Designing a minibinder against a cyanobacterial PIN domain

A binder on a partly polar protein surface faces a trade: covering hydrophobic side chains is favorable, but polar groups buried along with them lose their water. The site here, on a PIN domain-containing protein from Cyanobacteriota, mixes aliphatic, amide and acidic side chains, mostly on helices and loops.

Target sequence: MRLLIDTHVFIWLNETPDRIPQQTIALLSNPDNELLLSLVSVWEMQIKIQLGKLQLQNPLQDILRTQQSVNDLQILSIELSHIWALEGLPNHHRDPFDRLLIALTIATQLSIVSADSKFDRYSIEQLW

Starting design, a helical minibinder of 63 residues: MREPSDRTARWQAERRMRLIRQRHPEQYEALKRARPERLAELAFAGVDVSRRSVEIFRELIRQ

The predicted pose of the binder on its target:
């Protein structure tokens, strides 16, 4: 499966993995599953780090290099079609990063790994 | 680089071991026989990963 990891799950996996259920860890460990992280999430983390709202034990760039090289993490680019998908997005989320991530998930038809209960309100496949 | 938590290191080692075993089974078998001091280089593509991740990888391939 192609699994899109939301921002919080990526942070937890690298910092506090006890917050991730064992069944979700098993999905993320399975080599048949491609792991994807959106540039939306990378941008969100970078902004929050520079504002002092997110602290990681290692520089974000180093974390990403390690995960790309060791665990085959793939960074998913943002396309104009993802941005245009925002026009039809219901107003269940206010955070612009979450909104674009959800729009991207709908446009790409990926399965998203996320604990966010509000994702039930969209036509997306959520795994947790 | 600061060390990840033990559980992050375990996830990294387990996924890496399973990727190698599935995609490169002959290389996986050779890694079982490799000297412990070579595993960081041979198994982790020369990326500077935590010592704990390498130790867990070694434990996993012996199983």
């Amino acid at each position: 499966m192609r699994l899109l990891i939301d921002t919080h799950v990526f942070i937890w996996l690298n910092e506090t993995p006890d917050r991730i259920p064992q069944q979700t860890i098993a999905l993320l460990s399975n080599p048949d599953n491609e792991l994807l992280l959106s540039l939306v999430s990378v941008w969100e983390m970078q902004i929050k780090i520079q504002l002092g709202k997110l602290q990681l034990q290692n520089p974000l760039q180093d974390i990403l290099r390690t995960q790309q090289s060791v665990n085959d993490l793939q960074i998913l680019s943002i396309e104009l079609s993802h941005i245009w998908a925002l026009e039809g997005l219901p107003n269940h989320h206010r955070d612009p990063f979450d909104r674009l991530l959800i729009a991207l998930t709908i446009a790409t038809q990926l399965s998203i790994v996320s604990a966010d209960s509000k994702f039930d309100r969209y036509s997306i496949e959520q795994l947790w | 680089m600061r060390e990840p938590s033990d559980r992050t290191a375990r996830w990294q080692a387990e996924r890496r071991m399973r990727l190698i075993r599935q995609r490169h089974p002959e290389q996986y078998e050779a890694l079982k026989r490799a000297r412990p001091e070579r595993l960081a280089e041979l198994a982790f593509a020369g990326v500077d990963v935590s010592r704990r991740s390498v130790e867990i990888f070694r434990e996993l391939i012996r199983q």

All structures and binding outcomes here are computed, and it would take experiments to confirm them. Each step applies one or more swaps to the baseline, the best design so far, and is compared with it. Swaps are always in the binder, and target residues are labeled as such.

1. Q22->R replaces a glutamine in the binder's first helix that rests on target P31 and hydrogen-bonds to target D32. Predicted binding is essentially unchanged, and the baseline stays. Arginine keeps the proline contact and forms a salt bridge with D32, perhaps an even trade once the cost of desolvating charges is paid.

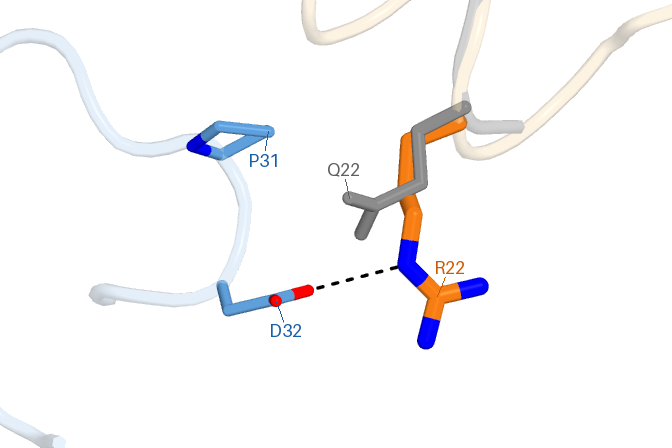
Q22->R beside target P31 and D32, with the old side chain gray, the new one orange and target residues blue. These views use one predicted model apiece and draw its polar contacts as dashes; some don't hold up in repeat predictions, and the text doesn't count them.

2. R16->M changes a first-helix arginine that lies against target V70 and hydrogen-bonds to its backbone. The variant scores below the baseline. Methionine still touches V70 but cannot donate the hydrogen bond, a likely cause, and binder F44 and V47 also lose contacts.

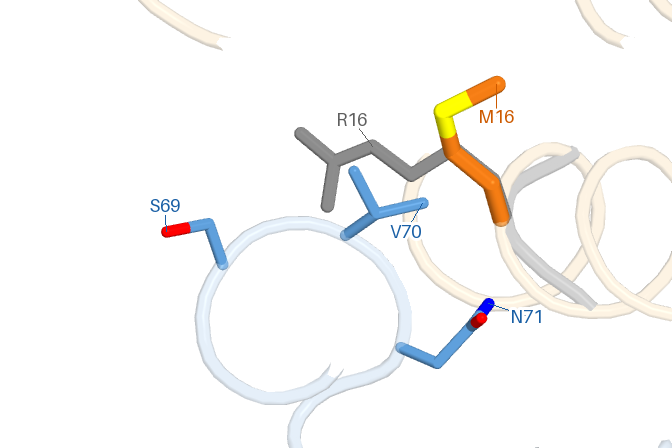
R16->M near target S69, V70 and N71.

3. Q12->N/R16->H alters that arginine along with a glutamine one turn earlier, which only grazes target T66, Q67, V70 and N71. Predicted binding is improved, and this becomes the baseline. N12 hydrogen-bonds to target Q67 and N71, while H16 preserves both interactions with V70. The shorter amide seems better placed, though neither swap is tested alone.

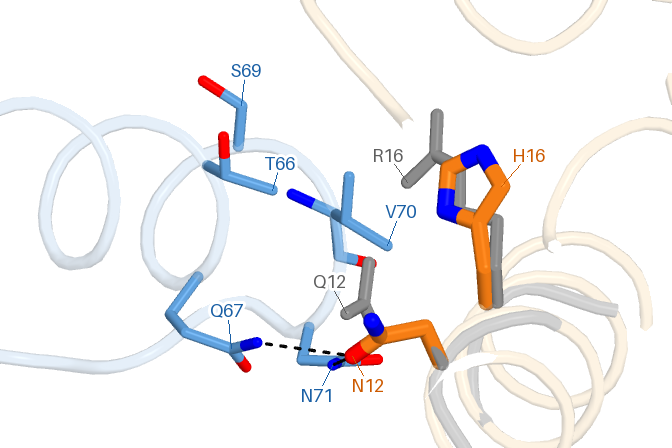
Q12->N/R16->H with target T66, Q67, V70 and N71.

4. D6->E lengthens an acidic residue early in the first helix that has no lasting target contact. The design scores level with the baseline and is not kept. Glutamate finds no partner either, and new contacts by binder S5 and R7 bring no evident benefit.

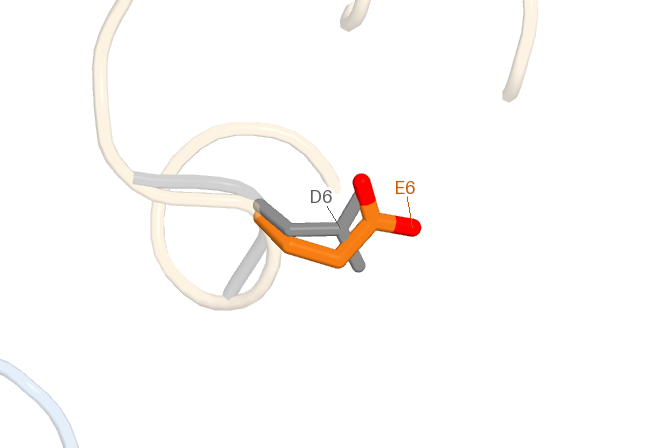
D6->E, with no target residue close enough to draw.

5. E3->N/W11->M changes a loop glutamate that brushes target Q57 and a first-helix tryptophan lodged among target L13, L28, S29, L35, Q67 and N71. Predicted affinity decreases sharply. N3 remains peripheral, while M11 reaches only L13, L28 and S29. Losing the broad indole over this partly hydrophobic patch is the likelier cause, although the swaps are not separated.

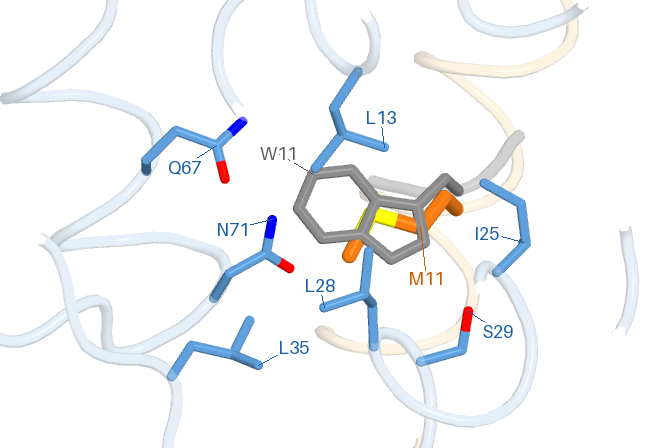
W11->M among target L13, L28, S29, L35, Q67 and N71.

6. S5->V/T8->Y replaces a loop serine that skims target E15 and P17, and a first-helix threonine that hydrogen-bonds to the backbone of target L13 and touches N14. The result is a much poorer predicted binder. V5 makes no stable contact. Y8 lies against L13 and bonds to target N14 and Q67, but the backbone bond is gone, and binder M1 and R2 release target N58. Either swap could be responsible.

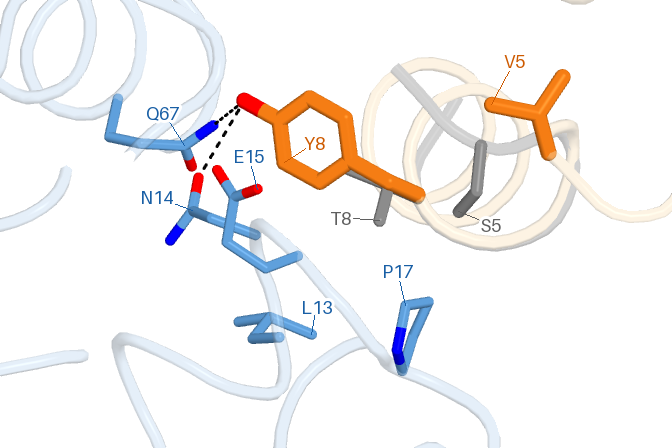
S5->V/T8->Y near target L13, N14, E15, P17 and Q67.

7. S5->I changes only the serine at the edge of target E15 and P17. Predicted binding is reduced. Isoleucine gains no foothold, and binder M1 and R2 again lose target N58. A beta-branched residue here may shift the binder's N-terminal loop.

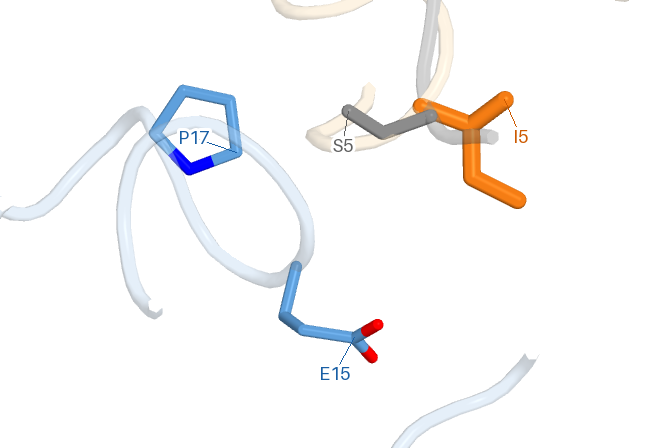
S5->I beside target E15 and P17.

8. T8->S/Q22->R trims the threonine bonded to the target L13 backbone and repeats the swap facing target P31 and D32. Predicted affinity is about the same, so the baseline stands. S8 keeps the backbone bond and touches target P17, while R22 pairs with D32. At position 8, the hydroxyl appears to matter more than the methyl.

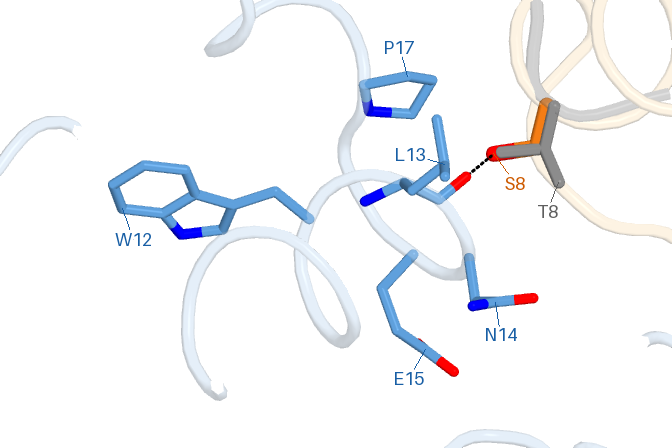
T8->S near target L13, N14 and P17.

9. T8->V/H16->S replaces the residues that hydrogen-bond to the backbone at target L13 and V70, respectively. This design is expected to be a weaker binder. V8 touches target N14, E15 and P17, and S16 rests on V70 while its own backbone bonds to target N71. Both original hydrogen bonds disappear, and either loss could explain the decline.

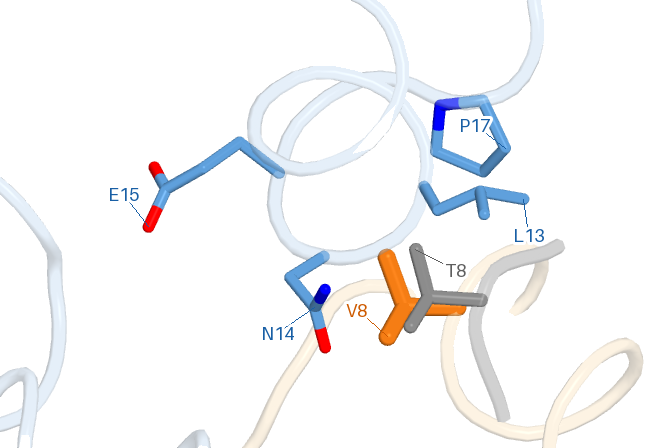
T8->V near target L13, N14, E15 and P17.

10. R15->S shortens a first-helix arginine that hydrogen-bonds to the backbone of target L28, N30, N33 and N71 and lies against S29, L35 and N71. The variant scores far below the baseline. Serine hardly reaches S29 and N71. It presumably lacks both the length and the spread of donors that let arginine bridge these carbonyls.

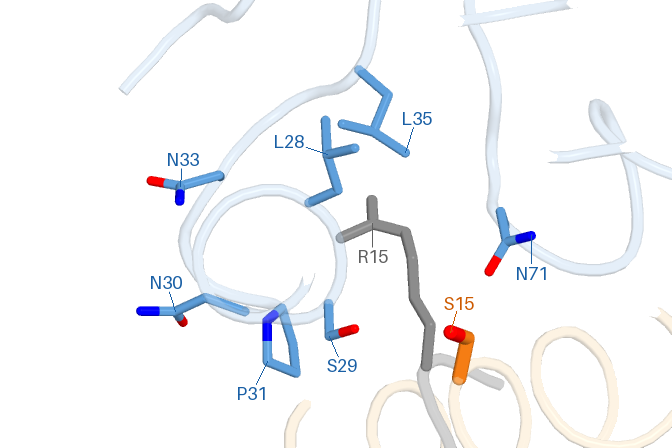
R15->S among target L28, S29, N30, N33, L35 and N71.

11. S5->P puts a ring in place of the loop serine that skims target E15 and P17. Predicted affinity increases, and the swap joins the baseline. Proline settles against both residues, and binder R7 gains a bond to the target P17 backbone. Unlike valine or isoleucine, proline ties back onto its own backbone, which may steady the entry into the first helix.

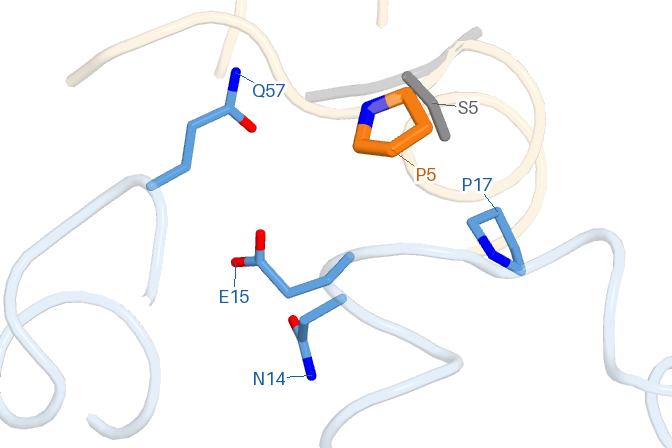
S5->P with target N14, E15, P17 and Q57.

12. R18->A/Q22->R changes two first-helix residues resting on target P31, the glutamine also bonding to target D32. The pair makes a better predicted binder and is carried forward. Both still touch P31, R22 forms the D32 salt bridge, and binder V47 and V49 replace F44 against target V70. Q22->R makes little difference in steps 1 and 8, so the gain may come from alanine or from the combination, perhaps by avoiding neighboring positive charges.

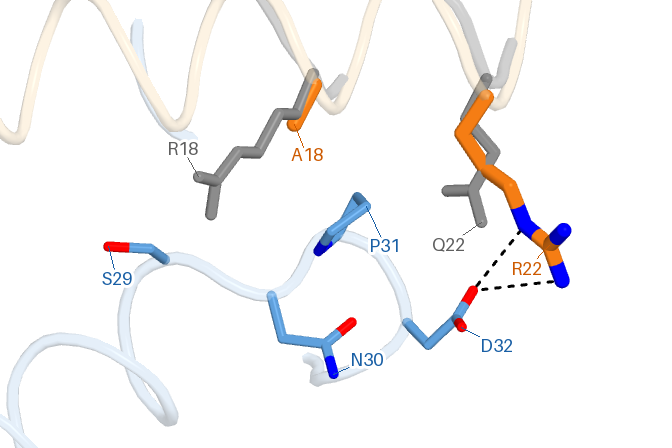
R18->A/Q22->R along target S29, N30, P31 and D32.

13. T8->I/N12->Y enlarges the threonine bonded to the target L13 backbone and the asparagine bonded to target Q67 and N71. Predicted binding is greatly reduced. I8 touches target L13, N14 and P17, and Y12 spreads over target T66, Q67, V70 and N71, but of the hydrogen bonds only that to Q67 survives. Extra packing apparently does not repay the lost polar pairing.

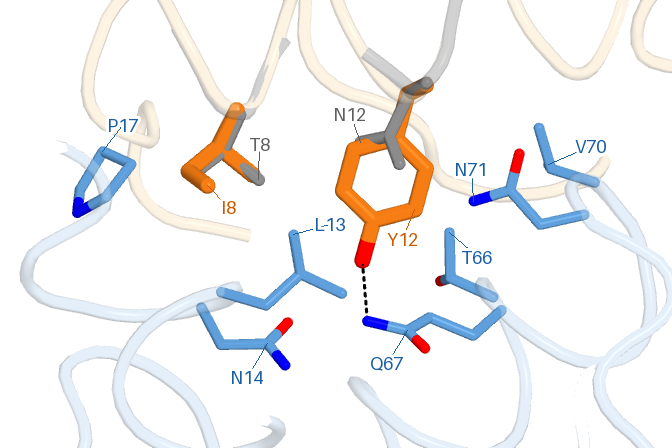
T8->I/N12->Y with target L13, N14, P17, Q67 and N71.

14. R7->W replaces a first-helix arginine that forms a salt bridge with target D18 and hydrogen-bonds to target Q22 and the backbone of P17 and I20. The design scores below the baseline. Tryptophan lies against target L13, P17 and I25 but makes none of those polar links, which probably outweigh the hydrophobic gain.

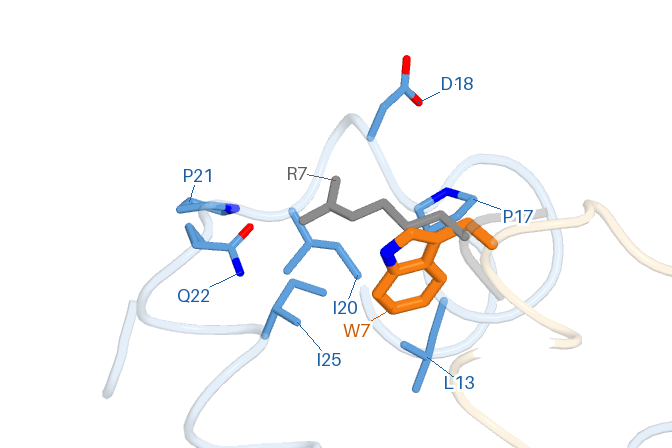
R7->W among target L13, P17, D18, I20, Q22 and I25.

15. H16->F/L19->F changes the histidine bonded to the target V70 backbone and a first-helix leucine touching target P31 and N71. Predicted affinity decreases steeply. F16 keeps only its packing against V70, F19 loses N71, and binder R15 and R23 lose their links to target N30 and D72, respectively. The missing donor, crowding by the rings, or both may be at fault.

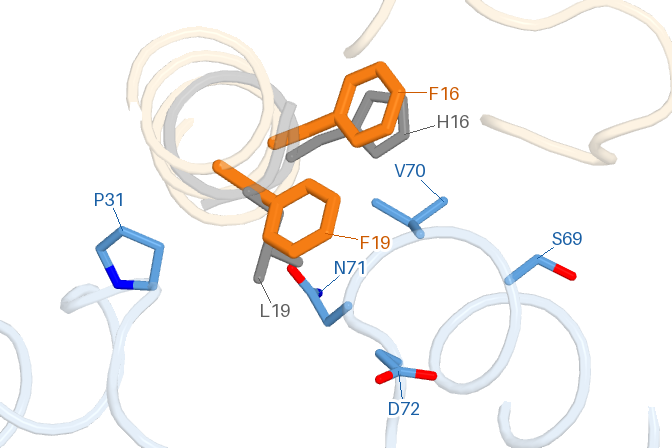
H16->F/L19->F near target P31, V70, N71 and D72.

16. N12->Q/H16->R restores the starting residues where the baseline bonds to target Q67, N71 and the V70 backbone. This is a poorer predicted binder. R16 retains the V70 bond, whereas Q12 only grazes its neighbors. The result mirrors step 3 and again suggests that amide reach matters.

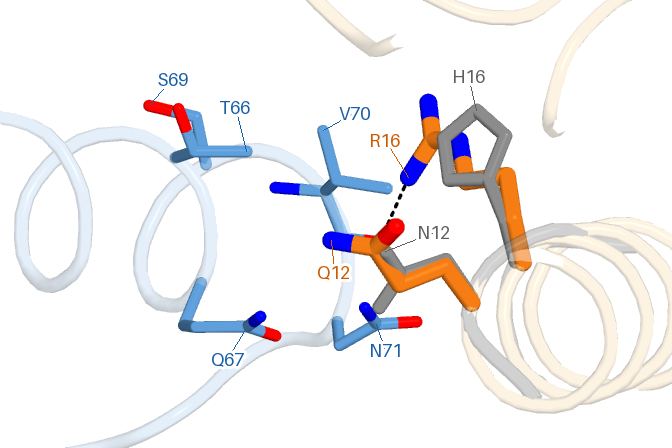
N12->Q/H16->R with target T66, Q67, V70 and N71.

17. P5->S/Q27->R reverts the proline lying against target E15 and P17 and changes a second-helix glutamine with no persistent target contact. Predicted binding is reduced. S5 makes only glancing contact and R27 finds no partner. Loss of the proline is the probable cause, given its isolated effect in step 11.

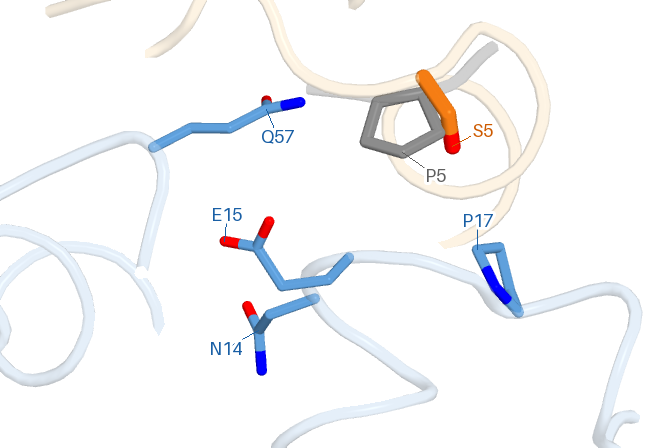
P5->S with target N14, E15, P17 and Q57.

18. R15->Q substitutes a neutral amide for the arginine bridging the backbone of target L28, N30, N33 and N71. The variant is expected to be a far weaker binder. Glutamine touches target S29 and bonds to N71, but the backbone network is lost, and binder W11 loses its hold on target L28. As with serine, polarity alone seems insufficient.

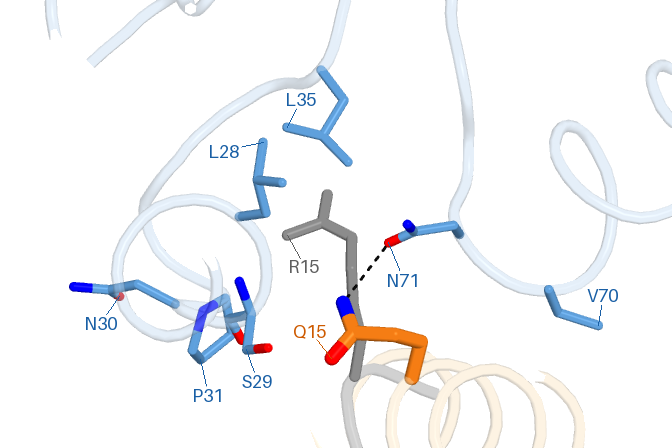
R15->Q among target L28, S29, N30, L35 and N71.

19. N12->W/L19->F places aromatic rings where asparagine bonds to target Q67 and N71 and leucine touches target P31 and N71. The design scores far below the baseline. The binder cannot be placed reliably on the target, so contacts offer no explanation.

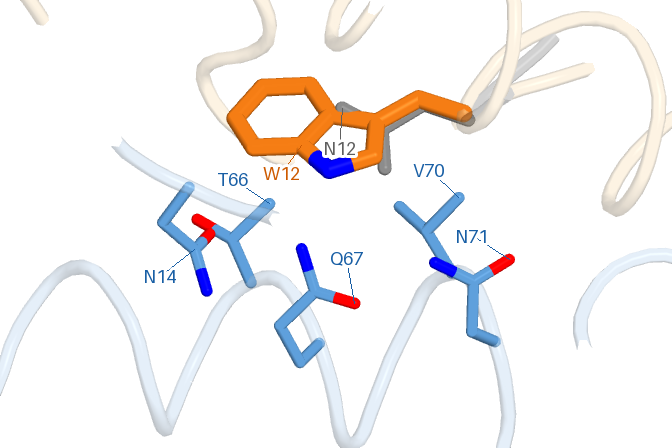
N12->W near target N14, T66, Q67, V70 and N71.

The best design overall is the baseline from step 12, carrying S5->P/Q12->N/R16->H/R18->A/Q22->R. It scores far above the starting design, and its interface is predicted with confidence.

Final sequence: MREPPDRTARWNAERHMALIRRRHPEQYEALKRARPERLAELAFAGVDVSRRSVEIFRELIRQ

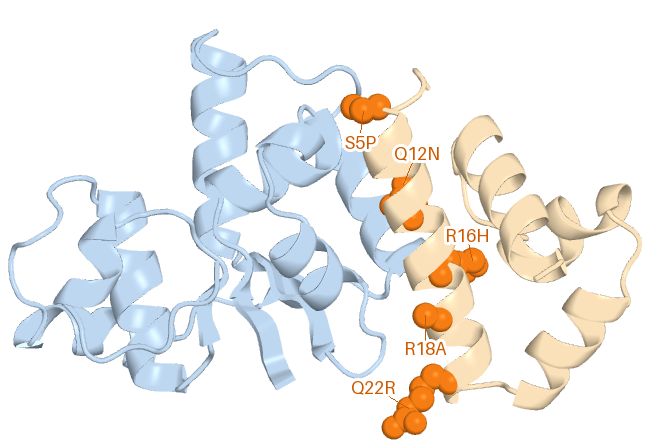
The final complex, with the target pale blue, the binder pale orange and side chains that differ from the start as orange spheres.

For this target, the predictions favor a helix that combines a large hydrophobic anchor with donors aimed at the target's backbone. Binder W11 covers the patch around target L13, L28 and L35, and binder R15 bridges the adjacent carbonyls. Around them, the favored binder residues are arginine at 7 for target D18 and nearby backbone, threonine or serine at 8 for the target L13 backbone, asparagine at 12 for target Q67 and N71, and a donor such as histidine or arginine at 16 for the target V70 backbone.

At the edges, the predictions favor binder proline at 5, leucine at 19, and alanine at 18 together with arginine at 22. They disfavor shortening R15, beta-branched residues at 5, and trading backbone-directed donors for hydrophobic contact. Bulky aromatics at 8, 12, 16 or 19 and methionine at 11 also look best avoided, although that evidence comes only from paired swaps.